The starting design is a nanobody that sits against a helix of its target, a GYD domain-containing protein from an Anaerolineae bacterium. The structures and binding effects described here are all predictions, with no measurement behind them.

Target: MTRYFVQGTYTAEGVKRLIKDGGSGRQESASQLFAAAGGSLECLYFSSVGPSYYIIIDMPDKESAMAIAATGVVNGTITVDQVVELLTPVEMDEAIKKTPLYHSLEK

Starting design: QVQLQESGGGLVQAGGSLRLSCTYSGQTSSILLLGWFRQAPGKERETVATIGVSIPLIQYADAVKGRFTISRDNAKDTVYLEMNSLKPEDTAVYYCASVNLNRGNTFHVNWGQGTQVTVSS

Here is the predicted structure of the unmutated complex.
């Protein structure tokens, strides 16, 4: 399981559907989609000043995450603007132990 | 790129059935999603059904739920749309499409040329 941050934008059609479903309705439907793909929606936030959305998801792999995003893209409701693989603080501690910088500091 | 070719369209009476086929070729290993879309005259293209390649996710537009079925045959690189209980409002050009993951984590949508479906009352 790998955590991803996704930032994107609702299209005009996407905003119409968001208004109809509401933010909590959108969270529920998105949670069901990610669960169907073997993952989960950790959080969903909306921009207070524009049609942007921000999610953190936990997925088996990147292809599964991108396949879910692809459904919204082809439906014409969203764009995907940024996808970033995330580390928790504990995972970051482990990554630091493996980097050249960490080994350099030991000297 | 992915090349897509639809077939199976035609004229059918209301209540009738049709099966659309779409063969795809090219960079097929990068396909995330396949789908059927339709466009009636003077209207925007709309999603009919989608099917995931790497995940078993199938979605339908509300207007076709219970009447249409999307399926895939991996051995033939073919996606199908079984259309039952057809209505005059199903009259449209039907397009097959793929969504591919490009380098840099962007999407590219490849479209077929379309096949006409006409449902007479």
């Amino acid at each position: 399981m790998t955590r991803y941050f996704v930032q994107g934008t609702y299209t005009a059609e996407g905003v119409k559907r968001l208004i109809k479903d509401g933010g909590s309705g959108r969270q529920e439907s998105a949670s069901q989609l990610f669960a169907a793909a073997g993952g989960s929606l950790e959080c969903l936030y909306f921009s207070s000043v524009g049609p942007s959305y921000y999610i953190i998801i936990d997925m088996p792999d990147k292809e599964s995450a991108m396949a879910i995003a692809a459904t919204g893209v082809v439906n014409g409701t969203i764009t995907v603007d940024q996808v970033v693989e995330l580390l928790t603080p504990v995972e970051m501690d482990e990554a630091i132990k493996k980097t050249p910088l960490y080994h350099s500091l030991e000297k | 790129q992915v090349q897509l070719q639809e077939s199976g369209g035609g004229l059918v009476q209301a209540g009738g059935s049709l099966r659309l086929s779409c063969t795809y070729s090219g960079q097929t290993s990068s396909i995330l999603l396949l789908g059927w879309f339709r466009q009636a005259p003077g209207k925007e293209r709309e999603t009919v059904a989608t099917i995931g390649v790497s995940i078993p996710l199938i979605q339908y537009a509300d207007a076709v739920k219970g009447r249409f079925t999307i399926s895939r045959d991996n051995a033939k690189d073919t996606v199908y749309l079984e259309m039952n209980s057809l209505k005059p409002e199903d009259t449209a050009v039907y397009y097959c499409a793929s969504v591919n993951l490009n380098r840099g984590n962007t999407f590219h949508v490849n479209w077929g040329q379309g096949t006409q479906v006409t449902v007479s009352s």

Residues are numbered sequentially along each chain, not by an antibody scheme. The helix offers a largely nonpolar face, from Met66 to Val74. The binder covers it with Leu32 and Leu33 of CDR1, Ile55 of CDR2, Val99, Leu101 and Phe107 of CDR3, and framework Phe37. At either end, binder Asn105 and Thr47 hydrogen-bond to target Lys62 and Asn75, respectively. Each candidate is built on the working design, the best so far, and compared with it.

The first candidate, L33T, replaces a leucine resting on target Ala70 and Thr71. With this change, the target is predicted to find the binder a looser partner. The threonine hydrogen-bonds to the backbone of target Ala67, which apparently does not repay the lost nonpolar packing.

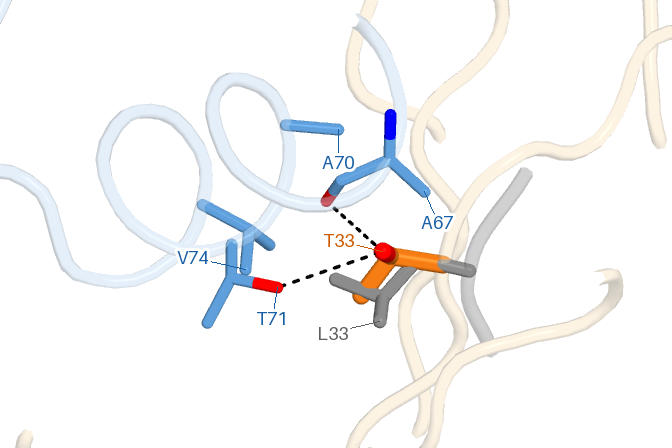
L33T beside target Ala67, Ala70 and Thr71, with the old side chain gray, the new one orange and target residues blue. Dashes in these pictures mark polar contacts in a single prediction; some don't hold up in repeat predictions, and the text doesn't count them.

L32F+L33T+S54K+N105D adds changes to Leu32, which lies on target Glu63, Met66 and Ala67, to Ser54, which grazes Glu63, and to Asn105, the partner of Lys62. For this set, predicted binding is lower. Phe32 keeps the leucine's contacts, Lys54 meets Glu63, and Asp105 forms a salt bridge with Lys62. However, Thr33 touches only Ala70, and binder Ile55 leaves target Ala37. L33T, unfavorable alone, may account for part of the decline.

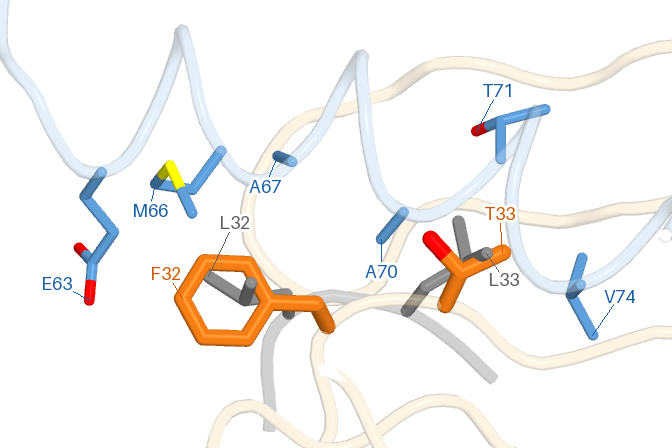
L32F and L33T with target Glu63, Met66, Ala67, Ala70 and Thr71.

L32I+L33M+L101D+F107L alters both CDR1 leucines, Leu101 on target Met66, and Phe107, which spans target Met66, Ala69, Ala70, Val73 and Val80. The modelled association deteriorates sharply, and no reliable complex emerges. A charge against Met66 is one plausible cause among several.

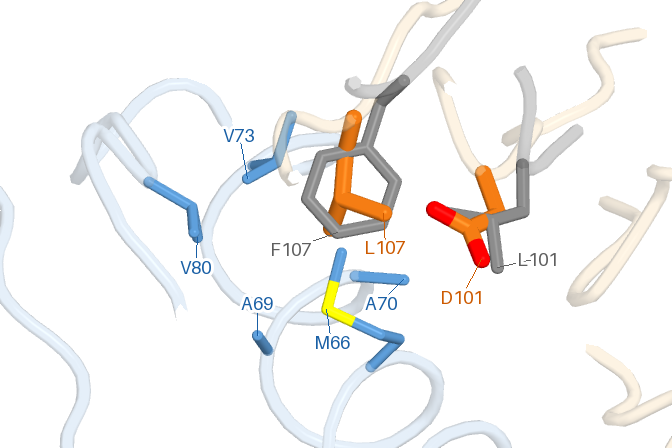
F107L and L101D near target Met66, Ala69, Ala70 and Val73.

L32T+I55D+F107M+V109L again changes Leu32 and Phe107, along with Ile55, which contacts target Ala37, Ser64, Ala67 and Ile68, and Val109, which has no steady partner. Binding afterward is predicted to be much weaker, and the binder's placement is uncertain. Polar groups at 32 and 55 probably suit their mostly nonpolar surroundings poorly.

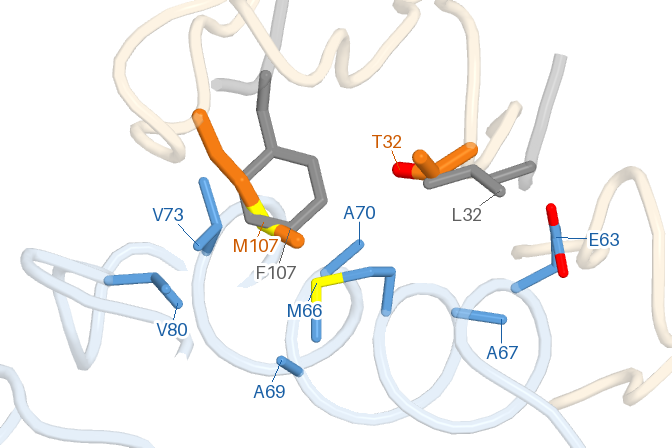
F107M and L32T near target Glu63, Met66, Ala70 and Val73.

F107G removes the ring lying between target Met66 and Val73. If it is introduced, the target is expected to find a far looser partner. No dependable pose remains, suggesting that this patch needs a side chain to cover it.

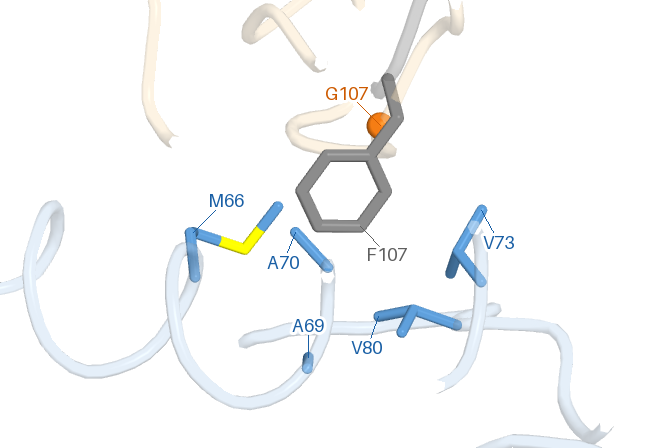
F107G opposite target Met66, Ala69, Ala70, Val73 and Val80.

L57W enlarges a binder residue that only brushes the target's Leu33, Ile68 and Thr71. For this change, computed binding is much lower. The binder has no trustworthy placement, perhaps because the indole needs more room than the site offers.

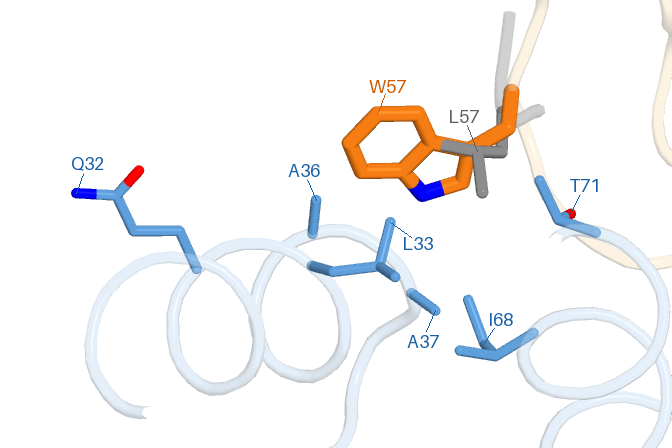
L57W near the target's Leu33, Ala36, Ile68 and Thr71.

F107L exchanges the ring over target Met66, Ala69, Ala70, Val73 and Val80 for a branched aliphatic group. The predicted association improves. Leucine keeps all these partners, and binder Asn105 now reaches target Val83. The smaller side chain may let the loop settle more comfortably. This becomes the working design.

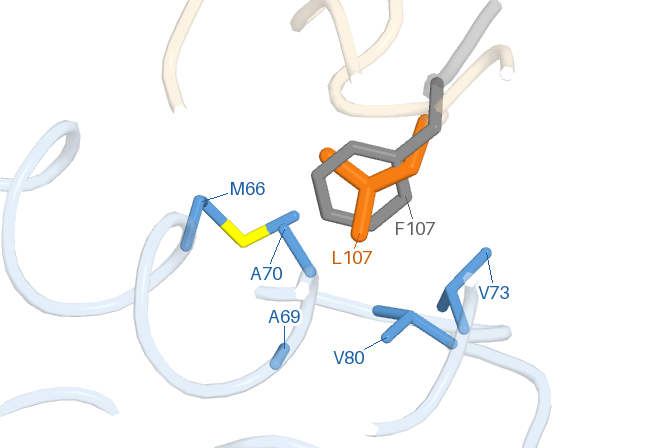
F107L against target Met66, Ala69, Ala70, Val73 and Val80.

N105W+L107I changes that leucine and the asparagine touching target Lys62 and Val83. Predicted binding is weaker. Trp105 spreads across target Tyr4, Lys62, Met66 and Val83 but gives up the hydrogen bond, while Ile107 misses Val80. Either loss could outweigh the broader coverage.

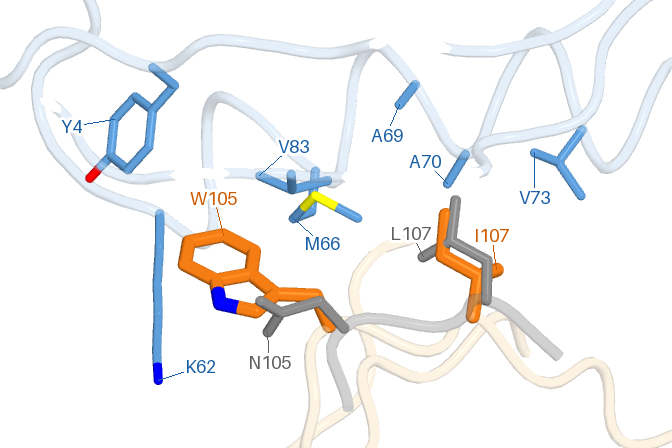
L107I and N105W with target Tyr4, Lys62, Met66, Val73 and Val83.

L33H+N105G replaces the binder leucine now touching target Ala70, Thr71 and Val74, and the asparagine bonded to Lys62. The target is predicted to find this a much looser partner. There is no reliable pose to inspect, but a polar ring on a nonpolar patch and a missing hydrogen bond could both contribute.

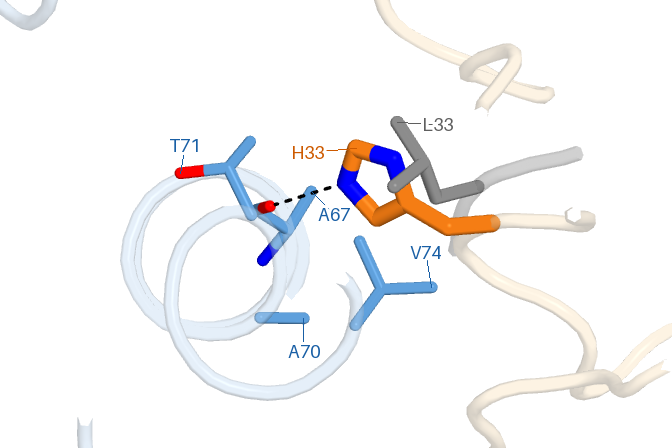
L33H near target Ala67, Ala70, Thr71 and Val74.

S54K+N105D changes a serine that now lacks steady contact and the asparagine beside target Lys62 and Val83. For this pair, predicted binding is higher. Asp105 keeps both neighbors and forms a salt bridge with Lys62, while Lys54 just reaches target Glu63. Complementary charges probably help, though neither change is isolated. Both are carried forward, and their benefit here points to the CDR1 changes as the burden in the second candidate.

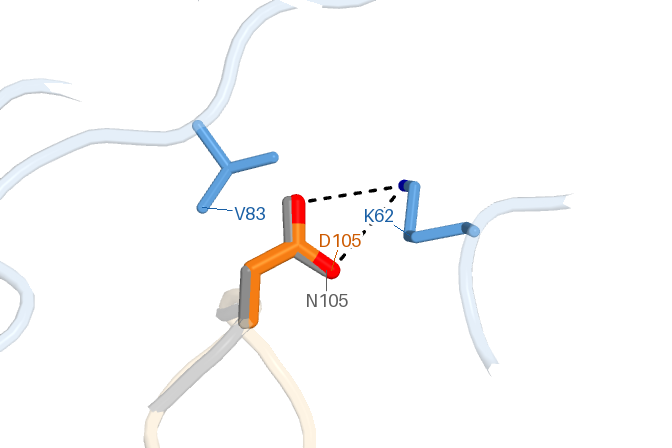
N105D beside target Lys62 and Val83.

L32P+I55L+D105S+V109L affects Leu32 and Ile55 on either side of target Ala67, the new salt bridge, and Val109, now resting on target Val74. The modelled association deteriorates greatly. Pro32 loses Glu63, Leu55 retains only Ala37, Ser105 leaves Lys62, and Leu109 merely skims Val74. Binder Thr47 gains a hydrogen bond to the Val74 backbone, apparently too little to offset these losses.

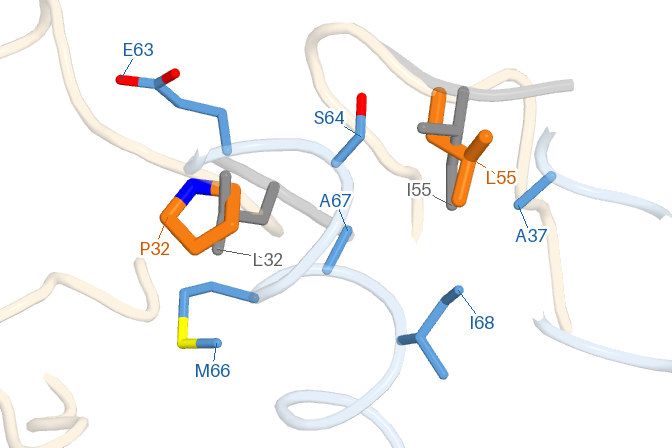
I55L and L32P with target Ala37, Glu63, Met66 and Ala67.

I55V shortens the side chain touching target Ala37, Ser64, Ala67 and Ile68. Predicted binding is about the same. Valine loses only Ile68, so that contact seems dispensable. The working design stays.

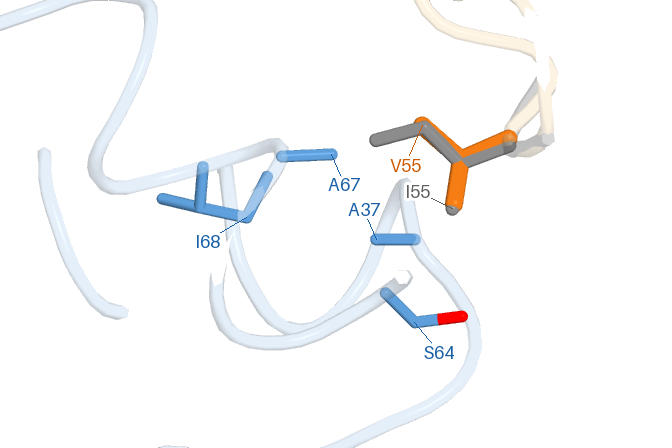
I55V with target Ala37, Ser64, Ala67 and Ile68.

T28I+I55V pairs the same shortening with a change at CDR1 Thr28, which has no steady contact. The target is expected to find an essentially unchanged partner. Ile28 stays clear, Val55 sits as before, and binder Asp105 slips off target Val83 at no evident cost.

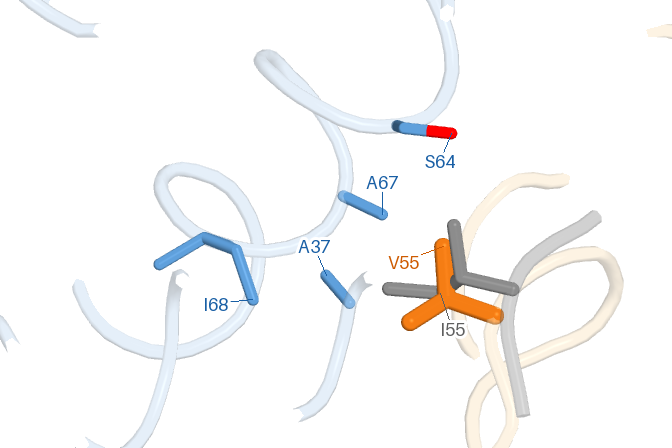
I55V, from the paired change, with target Ala37, Ser64, Ala67 and Ile68.

T28I alone alters only that noncontacting threonine. Computed binding is steady. The isoleucine also finds no partner, so its nonpolar surface presumably goes unused. Neither T28I candidate is kept.

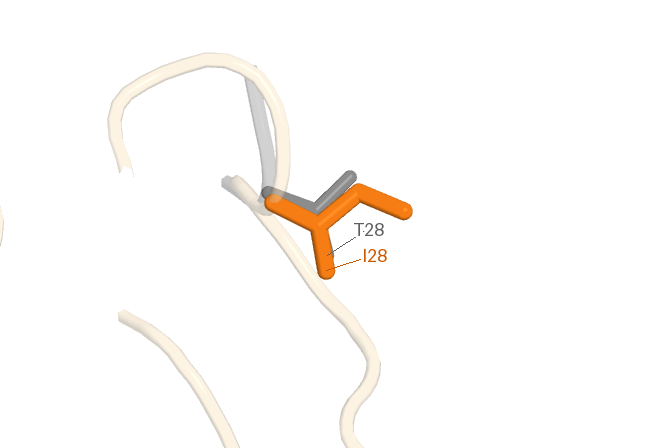
T28I, with no target residue close enough to be drawn.

I55V+L57I+N102L+T106K combines the shortening at 55 with changes to Leu57, now resting on the target's Leu33, and to Asn102 and Thr106, which lack steady contacts. The predicted association improves. Ile57 reaches the target's Leu33, Ala36 and Ile68, covering the residue that Val55 gives up. Leu102 and Lys106 make no lasting contact, and binder Glu44 comes near the like-charged target Glu13. Since I55V alone is neutral, Ile57 is a plausible but unproven source of the gain. All four changes enter the working design.

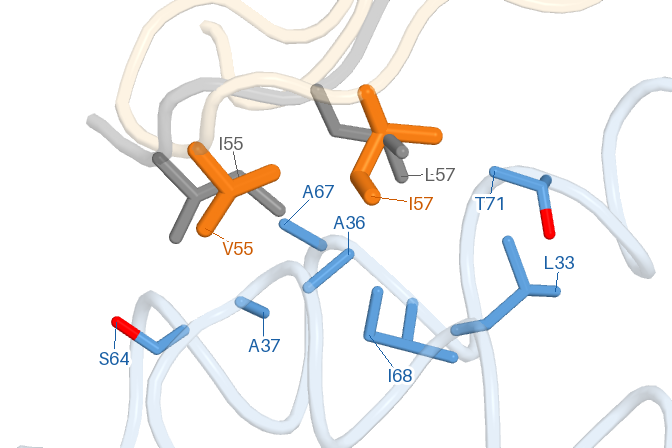
I55V and L57I with the target's Leu33, Ala36, Ala37, Ala67 and Ile68.

L32Y+D105G replaces the leucine on target Glu63, Met66 and Ala67 and the aspartate paired with Lys62. Predicted binding is much weaker. Tyr32 loses Ala67, and Gly105 cannot form the salt bridge. Binder Ile57 also leaves Ala36, and Leu107 trades Met66 for Val80, suggesting a disturbance across the interface.

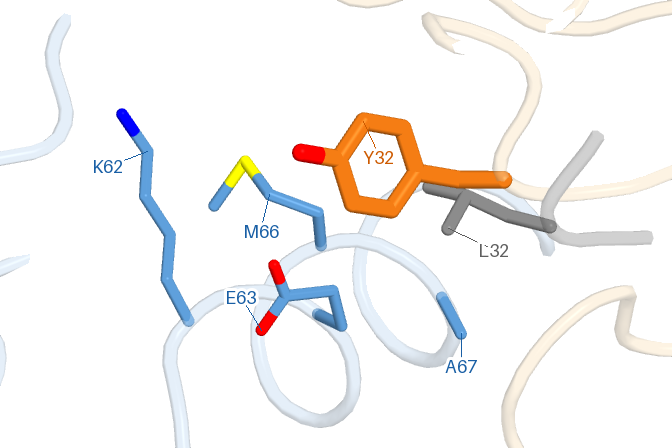
L32Y near target Lys62, Glu63, Met66 and Ala67.

D105N+H108V neutralizes the partner of target Lys62 and Val83 and replaces a histidine without steady contact. The target is predicted to find this an about equally tight partner. Asn105 hydrogen-bonds to Lys62 and still touches Val83, while Val108 stays clear. A neutral polar partner thus appears sufficient here. The working design is unchanged.

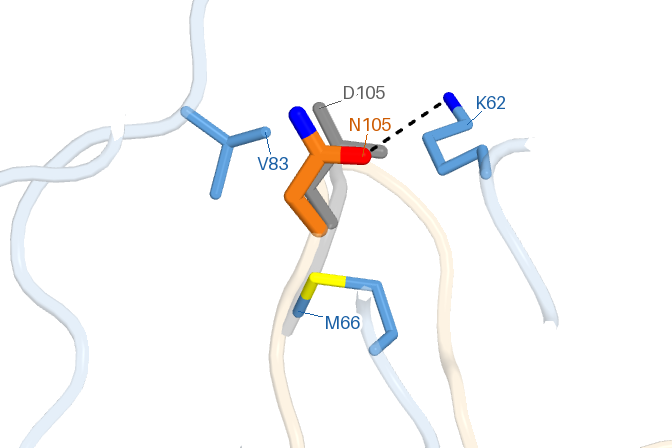
D105N with target Lys62, Met66 and Val83.

L32M+L107Y changes two leucines that share target Met66, the first also touching Glu63 and Ala67, the second Ala69, Ala70 and Val73. For this pair, computed binding is lower. Tyr107 adds Val80 and a hydrogen bond to the Met66 backbone, but Met32 keeps only Ala67. Binder Asp105 and Val109 also lose packing, so the added bulk may displace CDR3.

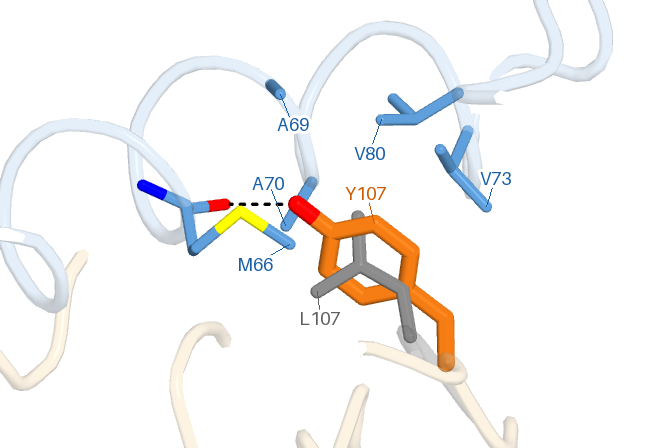
L107Y against target Met66, Ala69, Ala70, Val73 and Val80.

V53T+K54S+V55I+L107F changes noncontacting Val53 and restores three starting residues. It replaces Lys54, by now salt-bridged to target Glu63, Val55 on Ala37, Ser64 and Ala67, and Leu107 on the helix face. The predicted association deteriorates markedly. Ile55 regains Ile68 and Phe107 regains Val80, but Thr53 and Ser54 make no steady contact, and binder Asp105 packs less against Lys62 and Val83. The lost charge pair and the returning ring are likely contributors.

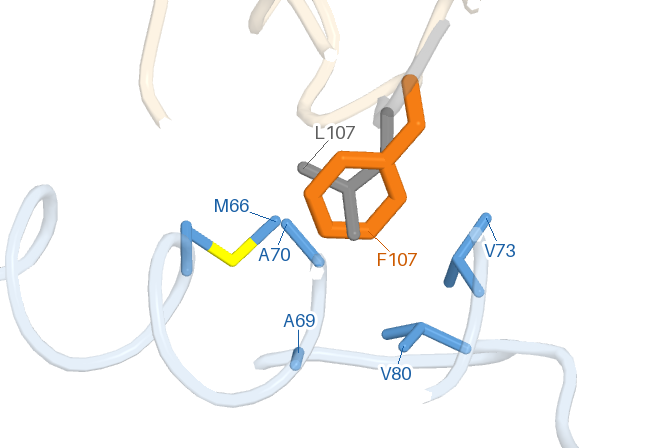
L107F against target Met66, Ala69, Ala70, Val73 and Val80.

The best design overall carries S54K+I55V+L57I+N102L+N105D+T106K+F107L. It is predicted to bind far better than the start, through a confidently modelled interface.

Final design: QVQLQESGGGLVQAGGSLRLSCTYSGQTSSILLLGWFRQAPGKERETVATIGVKVPIIQYADAVKGRFTISRDNAKDTVYLEMNSLKPEDTAVYYCASVNLLRGDKLHVNWGQGTQVTVSS

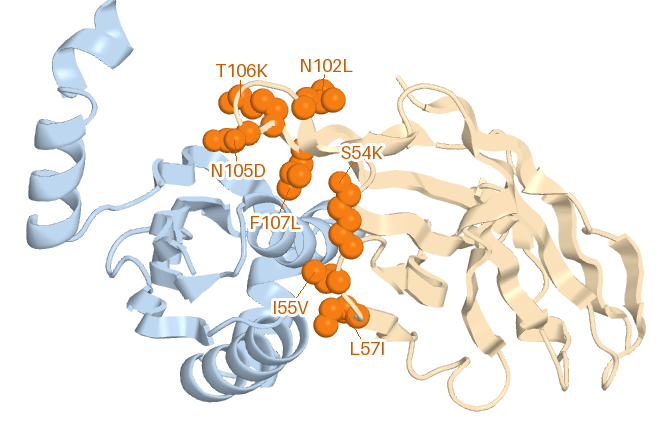
The final complex, with the target pale blue, the binder pale orange and side chains that differ from the start as orange spheres.

The predictions favor medium-sized aliphatic side chains over this target's helix. Binder Leu32 and Leu33 cover the stretch from Glu63 to Thr71, and no candidate altering either improves. Position 107 does best with leucine, which outperforms phenylalanine against Met66, Ala69, Ala70 and Val73. Valine or isoleucine serves at 55, and isoleucine at 57 extends the packing to the target's Leu33 and Ala36. Binder Phe37, Thr47, Val99 and Leu101 persist throughout the working designs, though none is tested alone.

At the charged end of the helix, the predictions favor lysine at binder position 54, facing Glu63, and aspartate or asparagine at 105, facing Lys62. They disfavor glycine at 107, tryptophan at 57 and threonine at 33. Evidence from combined changes also argues against polar groups on the nonpolar face and against leaving Lys62 without a polar partner.